# NolR Minibinder: Reading an Interface Mutant by Mutant

The target is the nodulation repressor NolR.

Target sequence: MYEITPEQNEFAEAAANFLSAMANPKRLLILSSLMETEMPVGALAMRVGLSQSALSQHLSKLRAQNLVSTRRDAQTIYYSTSSEAVAKVLHTITDIFGEGLPHGRQKTAAETAGLRAAKA

Starting binder sequence: MSELEKELKDEFLDFLEEEEEEYGEIARNFRILAAEKPLDEEGFKAFSKDAKELIKNVGEENEELAKKYEKVFKIVEKKYLELLKELEENQ

Every structure and binding effect described here is computed, and none has been measured in a laboratory.

## The first and second helices

The first mutant changes lysine 9 to glycine. Lys9 sits in the binder's helix 1, where its side chain lies against the target's Gln75. What happens when that side chain is removed?

Prediction: Predicted binding is improved, and glycine 9 is carried forward. The backbone of Gly9 now hydrogen-bonds to target Gln75. A likely reason is that glycine, having no side chain, lets the backbone come close to the target.

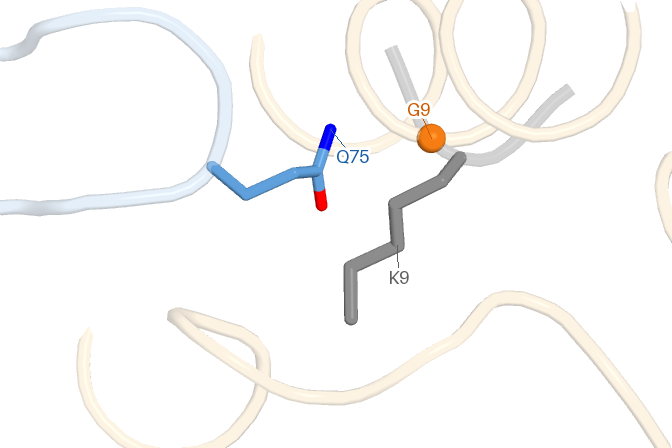
Close-up of lysine 9 to glycine beside target Gln75, with the old side chain in gray, the new one in orange and the target's residue in blue. The close-ups each come from a single predicted structure, whose polar contacts are dashed; the description keeps to bonds found in a majority of the models.

The next mutant pairs two mutations in helix 2: arginine 28 to aspartate and isoleucine 32 to methionine. Arg28 lies along target Arg63, a like charge, and hydrogen-bonds to Thr70. Ile32 rests on target Val41, Ser56, Leu59 and Tyr79. Does the pair help?

Prediction: The mutant is inferior by the score, so the running best stays. The binder shifts on the target. Asp28 now sits against Ile77, while Met32 touches Val41, Gln52 and Ser56 but no longer Leu59 or Tyr79. Gly9 and Asp10 also lose their hydrogen bonds to the target. Placing a charged aspartate against greasy Ile77 is probably unfavorable, though the two mutations cannot be judged separately here.

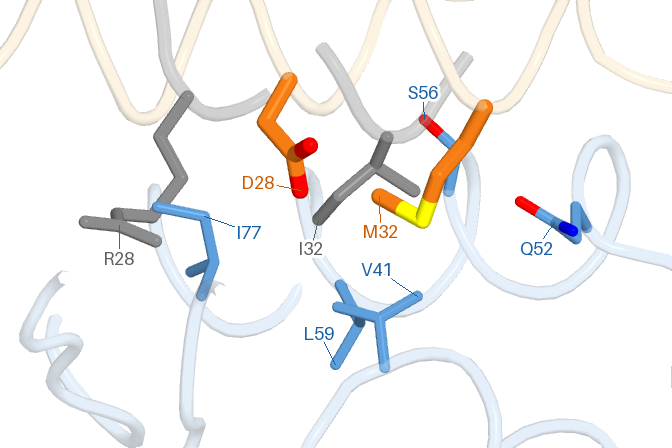
Close-up of isoleucine 32 to methionine and arginine 28 to aspartate, with target Val41, Gln52, Ser56, Leu59 and Ile77.

Now aspartate 10 becomes asparagine and isoleucine 32 becomes glutamate. Asp10, in helix 1, hydrogen-bonds to target Arg72 through its backbone and also bonds to Gln75. Ile32 has the same four neighbors as before. What does the exchange do?

Prediction: The complex is predicted to be stabilized by a large margin, and both mutations are carried forward. Glu32 forms a salt bridge with target Arg63 and hydrogen bonds to Ser56 and Tyr79. Asn10 keeps its backbone bond to Arg72, adds a side-chain bond to the same residue and touches Ala74. The acid at 32 plausibly suits this basic, polar patch, but the gain belongs to the pair.

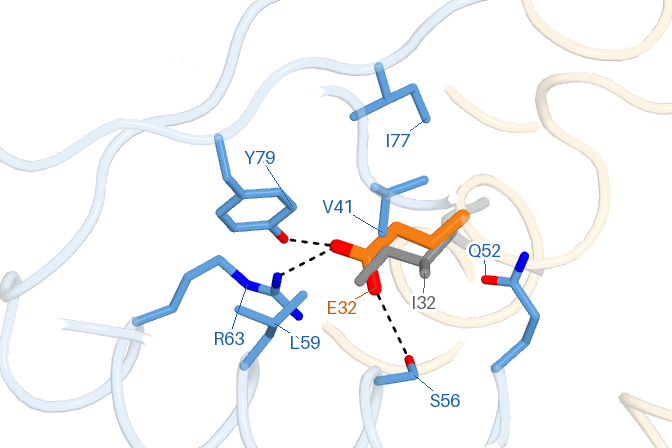
Close-up of isoleucine 32 to glutamate, with target Val41, Gln52, Ser56, Leu59, Arg63, Ile77 and Tyr79.

## The second helix beside Arg63

This mutant changes arginine 28 to proline, alone. Arg28 still runs along target Arg63 despite the matching charges. Is it dispensable?

Prediction: Predicted binding is reduced, and Arg28 stays. Pro28 makes only slight contact with Arg63. Nearby, Glu25 loses its hydrogen bond to target Ser60 and Asn10 loses its side-chain bond to Arg72, although Glu32 gains contacts with Val41 and Ser56. Proline is short and fits poorly within a helix, which may account for the loss.

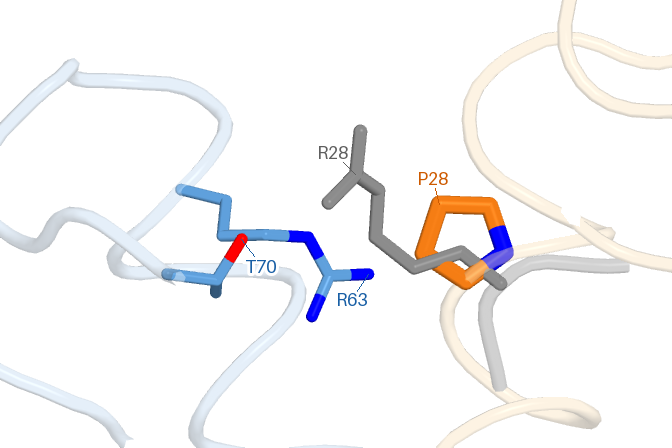
Close-up of arginine 28 to proline, with target Arg63 and Thr70.

Here arginine 28 becomes methionine while asparagine 57, in helix 3, becomes aspartate. Arg28 lies on target Arg63; Asn57 only grazes Gln57 of the target. Which way does the pair move the design?

Prediction: Binding is predicted to be essentially unchanged, and neither mutation is carried forward. Met28 covers Arg63 and Thr70, and Asp57 gains a hydrogen bond to target Ser53. Methionine is long enough to keep the contact with Arg63 while removing a like charge, which may be why little is lost.

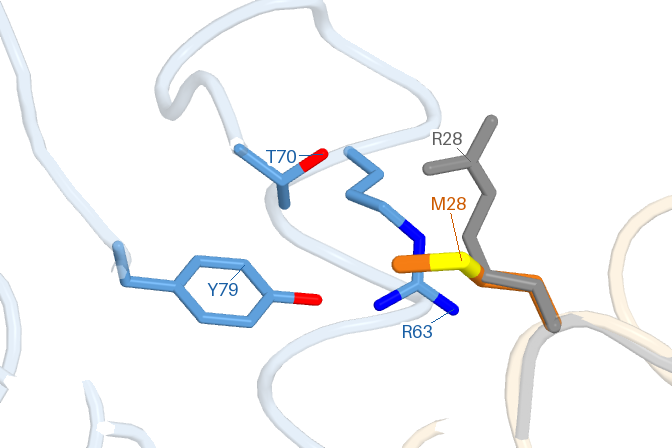
Close-up of arginine 28 to methionine, with target Arg63, Thr70 and Tyr79.

## The first and third helices

Leucine 13 changes to methionine, with nothing else altered. Leu13 is in helix 1 and rests on target Arg72 and Gln75. Can one greasy side chain stand in for another?

Prediction: The modelled interaction gets much weaker, and Leu13 stays. The model does not settle on a reliable placement, so no new contacts can be read. Both residues are nonpolar, and the contacts don't explain so large a drop.

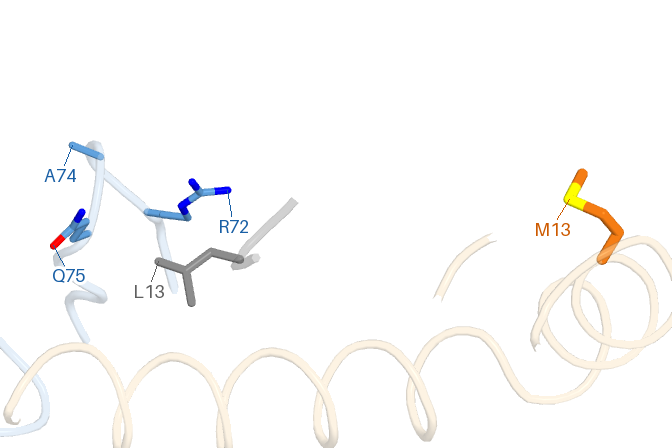
Close-up of leucine 13 to methionine, laid onto the earlier pose, with target Arg72, Ala74 and Gln75.

Two mutations fall in helix 3: aspartate 50 to proline and glutamate 61 to alanine. Asp50 lightly touches target Gln52 and Ser53, and Glu61 has no lasting contact with the target. How much can change at this edge?

Prediction: The mutant is far inferior by the score, and the running best stands. Its docking is too uncertain to describe. Proline's tendency to disturb a helix is a plausible cause, but the result covers both mutations.

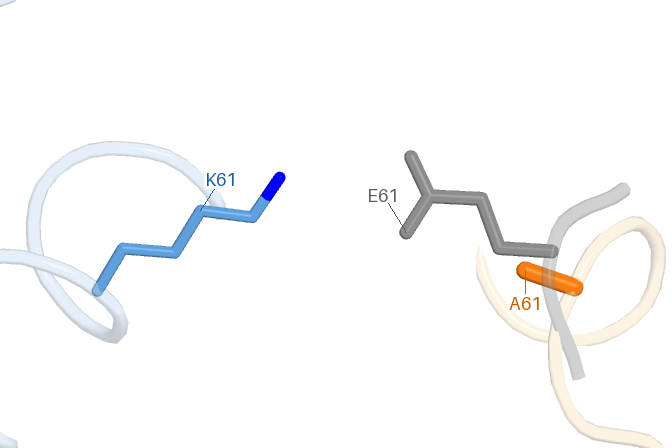
Close-up of glutamate 61 to alanine, laid onto the earlier pose, with target Lys61.

## Around Arg72 and Ile77

In helix 2, arginine 28 becomes histidine and arginine 31 becomes proline. Arg28 lies along target Arg63, and Arg31 rests on target Ile77. What follows?

Prediction: The pair is predicted to destabilize the complex, and it is not kept. His28 still covers Arg63 and even hydrogen-bonds to it, but Pro31 has only a faint contact with Ile77. Asn29 loses its bond to Arg63, and Glu36 loses its bond to the backbone of Gly42. The shorter proline probably covers Ile77 less well, though the test does not isolate it.

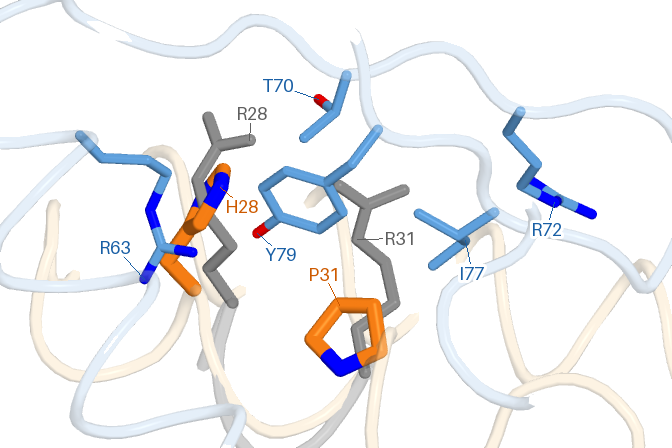
Close-up of arginine 28 to histidine and arginine 31 to proline, with target Arg63, Thr70, Arg72, Ile77 and Tyr79.

Methionine 1 becomes histidine and glutamate 17 becomes tryptophan. Met1, at the N-terminus, just reaches target Gln75. Glu17, in helix 1, forms a salt bridge with target Arg72. Would a large aromatic side chain serve as well?

Prediction: Predicted binding is strongly reduced, so Met1 and Glu17 remain. Trp17 covers Arg72 and Ile77, while His1 has no steady contact. Asn10 also loses its side-chain bond to Arg72. Tryptophan adds surface but has no negative charge to pair with Arg72, a probable part of the cost.

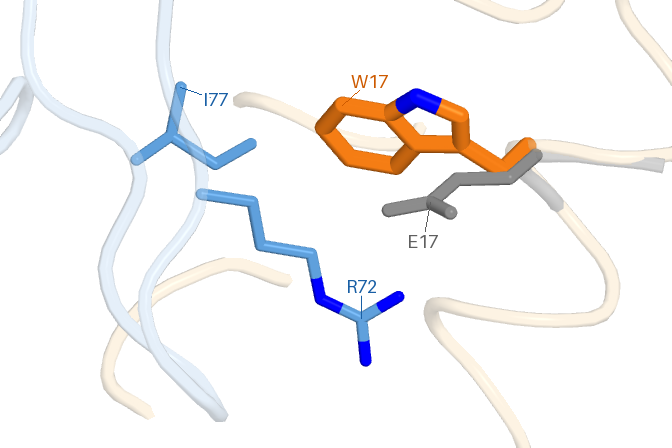
Close-up of glutamate 17 to tryptophan, with target Arg72 and Ile77.

Next, glutamate 17 becomes glutamine and alanine 35 becomes methionine. Glu17 holds its salt bridge to target Arg72; Ala35, in the loop after helix 2, sits against target Ile77. Do a neutral look-alike and a larger greasy residue work here?

Prediction: The complex is predicted to be destabilized by a large margin, and neither mutation is kept. No trustworthy arrangement emerges from which to read contacts. Glutamine resembles glutamate but is uncharged, so it cannot form the salt bridge. The bulk of Met35 could also matter, and the two are not separated.

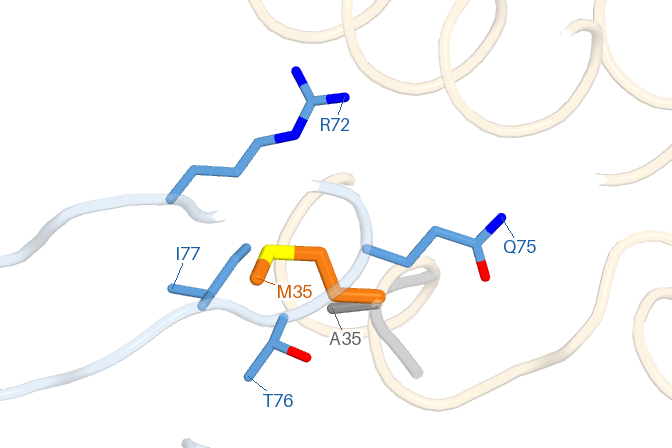
Close-up of alanine 35 to methionine, laid onto the earlier pose, with target Arg72, Gln75, Thr76 and Ile77.

Leucine 13 to methionine returns, now joined by arginine 31 to methionine. Leu13 touches target Arg72 and Gln75, and Arg31 touches Ile77. Does the company matter?

Prediction: Predicted binding is improved, and both methionines are carried forward. Met13 now reaches Ile77 as well as Arg72 and Gln75, and Met31 covers Arg72 and Ile77. The backbone of Lys37 gains a hydrogen bond to Gln75, while Asn10 loses its side-chain bond to Arg72. Two flexible, nonpolar side chains probably suit Ile77. Since Met13 alone fares badly, its benefit appears to depend on Met31.

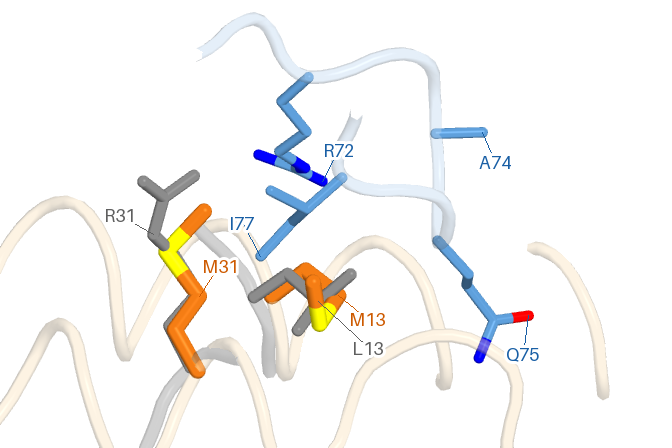
Close-up of leucine 13 to methionine and arginine 31 to methionine, with target Arg72, Ala74, Gln75 and Ile77.

Arginine 28 to methionine is now tried by itself on the new running best. Arg28 still lies on target Arg63. Does the change register?

Prediction: The modelled interaction holds level, and Arg28 is retained. Met28 also covers Arg63. Glu32 gains contact with Val41, but Asn29 loses its hydrogen bond to Ser56. As before, methionine's length seems enough to preserve the main contact.

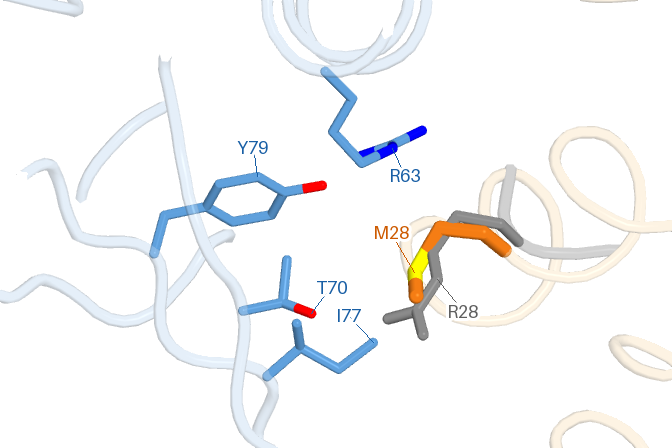
Close-up of arginine 28 to methionine, with target Arg63, Thr70, Ile77 and Tyr79.

## The third helix and the loop after helix 2

Lysine 6 becomes tyrosine and glutamate 53 becomes lysine. Lys6, in helix 1, hardly meets target Gln75. Glu53, in helix 3, hydrogen-bonds to target Ser51 and lies against Ser53. What does the pair do?

Prediction: The mutant is far inferior by the score, and both original residues stay. The binder's position cannot be modelled with confidence. Lysine reverses the charge at 53, which may upset that contact, but the contacts alone don't explain the size of the loss.

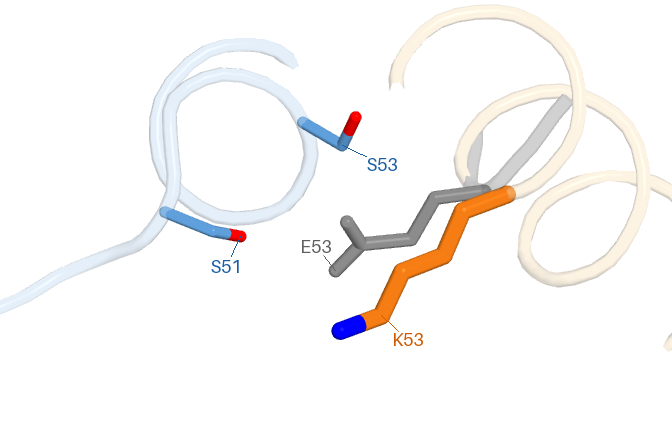
Close-up of glutamate 53 to lysine, laid onto the earlier pose, with target Ser51 and Ser53.

Glutamate 25 becomes aspartate and alanine 35 becomes serine. Glu25, in helix 2, forms a salt bridge with target Arg63 and a hydrogen bond to Ser60. Ala35 sits on Ile77. Do these small changes add up?

Prediction: There is no clear change in predicted binding, and the running best is kept. Asp25 holds the salt bridge but loses Ser60. Ser35 still touches Ile77 and hydrogen-bonds to its backbone. Elsewhere, Arg28 gains a bond to Thr70, and Asp50 loses its backbone bond to Ser53. Gains and losses may roughly cancel.

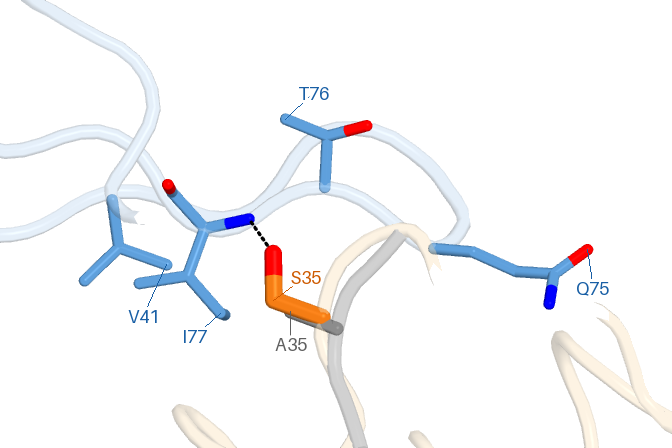
Close-up of alanine 35 to serine, with target Val41, Gln75, Thr76 and Ile77.

Alanine 35 to serine appears again, this time with glutamate 5 to glutamine. Glu5, in helix 1, has no steady contact with the target; Ala35 rests on Ile77. Is the outcome any different?

Prediction: Predicted binding is again about level, and neither mutation is carried forward. Gln5 has no steady contact either, while Ser35 makes the same contact and hydrogen bond at Ile77. Serine is nearly as small as alanine, so it probably fits the same space.

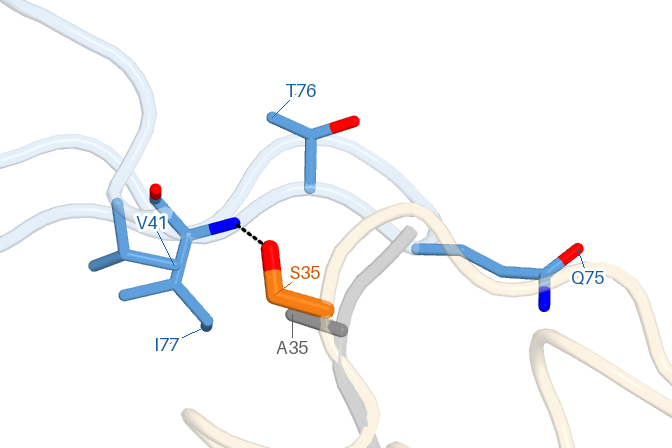
Close-up of alanine 35 to serine in this second pairing, with target Val41, Gln75, Thr76 and Ile77.

## Glu17 and the face of helix 2

Glutamate 17 becomes leucine and leucine 33 becomes methionine. Glu17 forms its salt bridge with target Arg72, and Leu33, in helix 2, lies on target Gln52. Can the interface absorb both?

Prediction: The modelled interaction becomes far weaker, and both mutations are dropped. No dependable contacts can be listed. Leucine cannot pair with the positive charge of Arg72, a likely contributor, though Met33 is not cleared of blame.

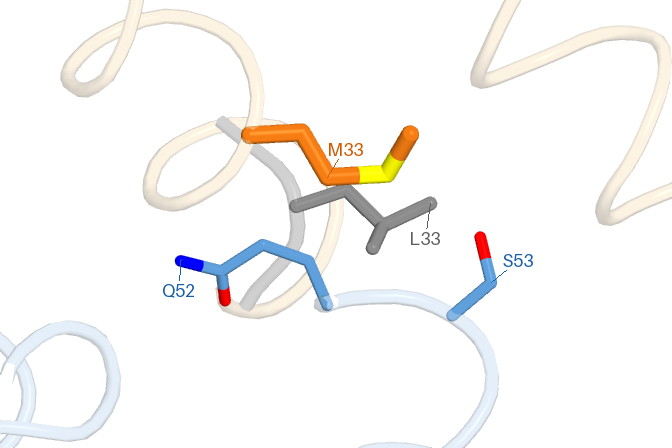
Close-up of leucine 33 to methionine, laid onto the earlier pose, with target Gln52 and Ser53.

Arginine 28 to aspartate is now tested alone. Arg28 lies on target Arg63, and aspartate would bring an opposite charge. Is that an advantage?

Prediction: Predicted binding drops sharply, and Arg28 stays. The model gives no firm pose for the mutant. Simple charge pairing would favor aspartate, so the contacts don't explain this result. Aspartate is, however, much shorter than arginine or methionine.

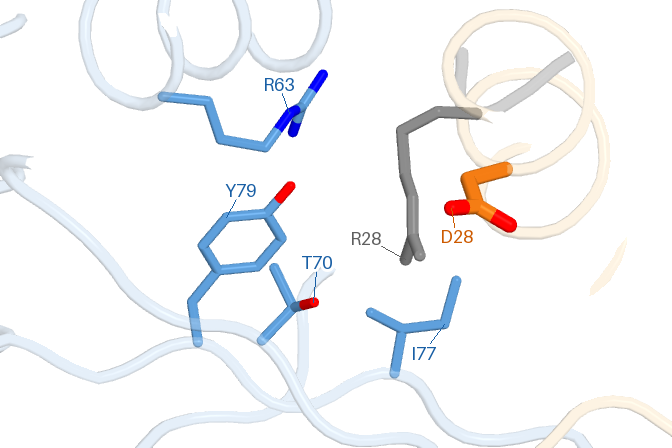
Close-up of arginine 28 to aspartate, laid onto the earlier pose, with target Arg63, Thr70, Ile77 and Tyr79.

Glutamate 17 becomes aspartate and asparagine 29 becomes phenylalanine. Glu17 pairs with target Arg72; Asn29, in helix 2, hydrogen-bonds to target Ser56 and Ser60. What do a shorter acid and an aromatic ring do?

Prediction: The complex is predicted to be strongly destabilized, and the running best stands. Its contacts remain unresolved. Phenylalanine's side chain cannot replace hydrogen bonds to two serines, which probably hurts, but the shorter acid at 17 may share the cost.

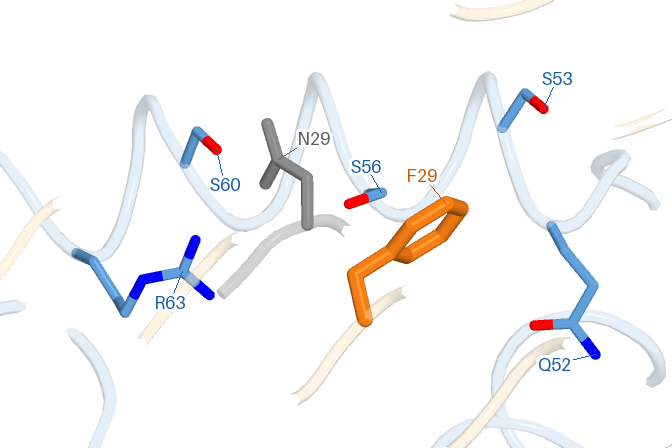
Close-up of asparagine 29 to phenylalanine, laid onto the earlier pose, with target Gln52, Ser53, Ser56, Ser60 and Arg63.

Glutamate 17 to aspartate comes back, paired with glutamate 32 to valine. Glu17 pairs with target Arg72. Glu32 has its salt bridge to Arg63, hydrogen bonds to Ser56 and Tyr79, and contact with Tyr79. How does this pair fare?

Prediction: This mutant is far inferior by the score, and neither mutation is kept. The model cannot place it reliably. Valine carries no charge or polar group to replace Glu32's interactions, a plausible reason, although Asp17 is present as well.

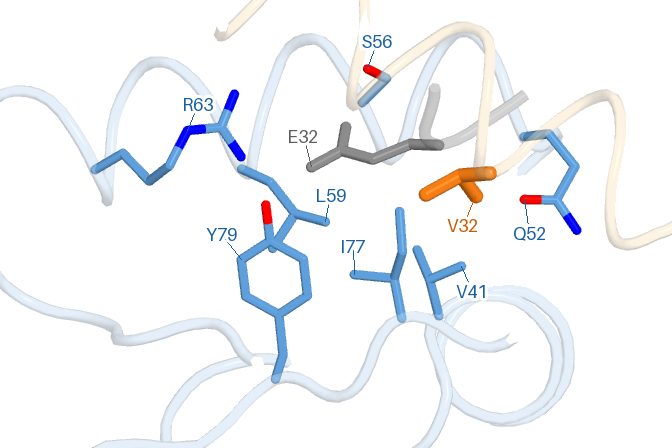
Close-up of glutamate 32 to valine, laid onto the earlier pose, with target Val41, Gln52, Ser56, Leu59, Arg63, Ile77 and Tyr79.

## The finished interface

The overall best design carries Gly9, Asn10, Met13, Met31 and Glu32. It is predicted to be far superior to the starting design, with a confidently modelled interface.

Final binder sequence: MSELEKELGNEFMDFLEEEEEEYGEIARNFMELAAEKPLDEEGFKAFSKDAKELIKNVGEENEELAKKYEKVFKIVEKKYLELLKELEENQ

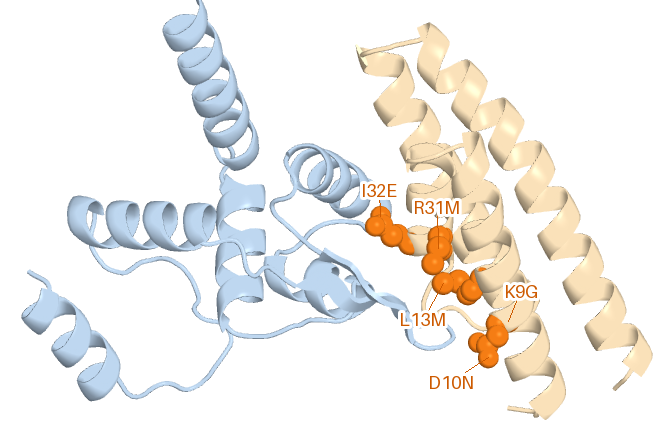
The whole final complex, with the target in pale blue, the binder in pale orange and the side chains that differ from the start as orange spheres.

## What this target wants from a binder

The predictions favor acids facing the target's arginines. Glu17 and Asp14 pair with Arg72, while Glu25 and Glu32 pair with Arg63. Every replacement tried at 17 (tryptophan, glutamine, leucine and aspartate) accompanies a large loss, but always beside another mutation, so keeping glutamate is a strong hint rather than proof. At 25, aspartate seems tolerable, though it is tested only beside Ser35.

Around Ile77, they favor methionine at 13 and 31 together; methionine at 13 beside Arg31 is best avoided. Position 35 should stay small, as alanine or serine. Methionine there is suspect, though tested only alongside a change at 17.

Position 28 wants a long side chain over Arg63: arginine and methionine score alike, while proline and aspartate each do worse alone. Near the target's serines, polar Asn29 and Glu53 are worth keeping, as is Asp50, whose backbone bonds to Ser53. The evidence against their replacements comes only from paired mutations.

Finally, glycine is favored over lysine at 9, although its backbone bond to Gln75 is not among the final design's contacts. Asn10 joins the edge near Arg72 and Ala74, though its own share of the gain is unknown. The broad lesson is to match charge and polarity first, then test greasy neighbors together, since one may depend on another.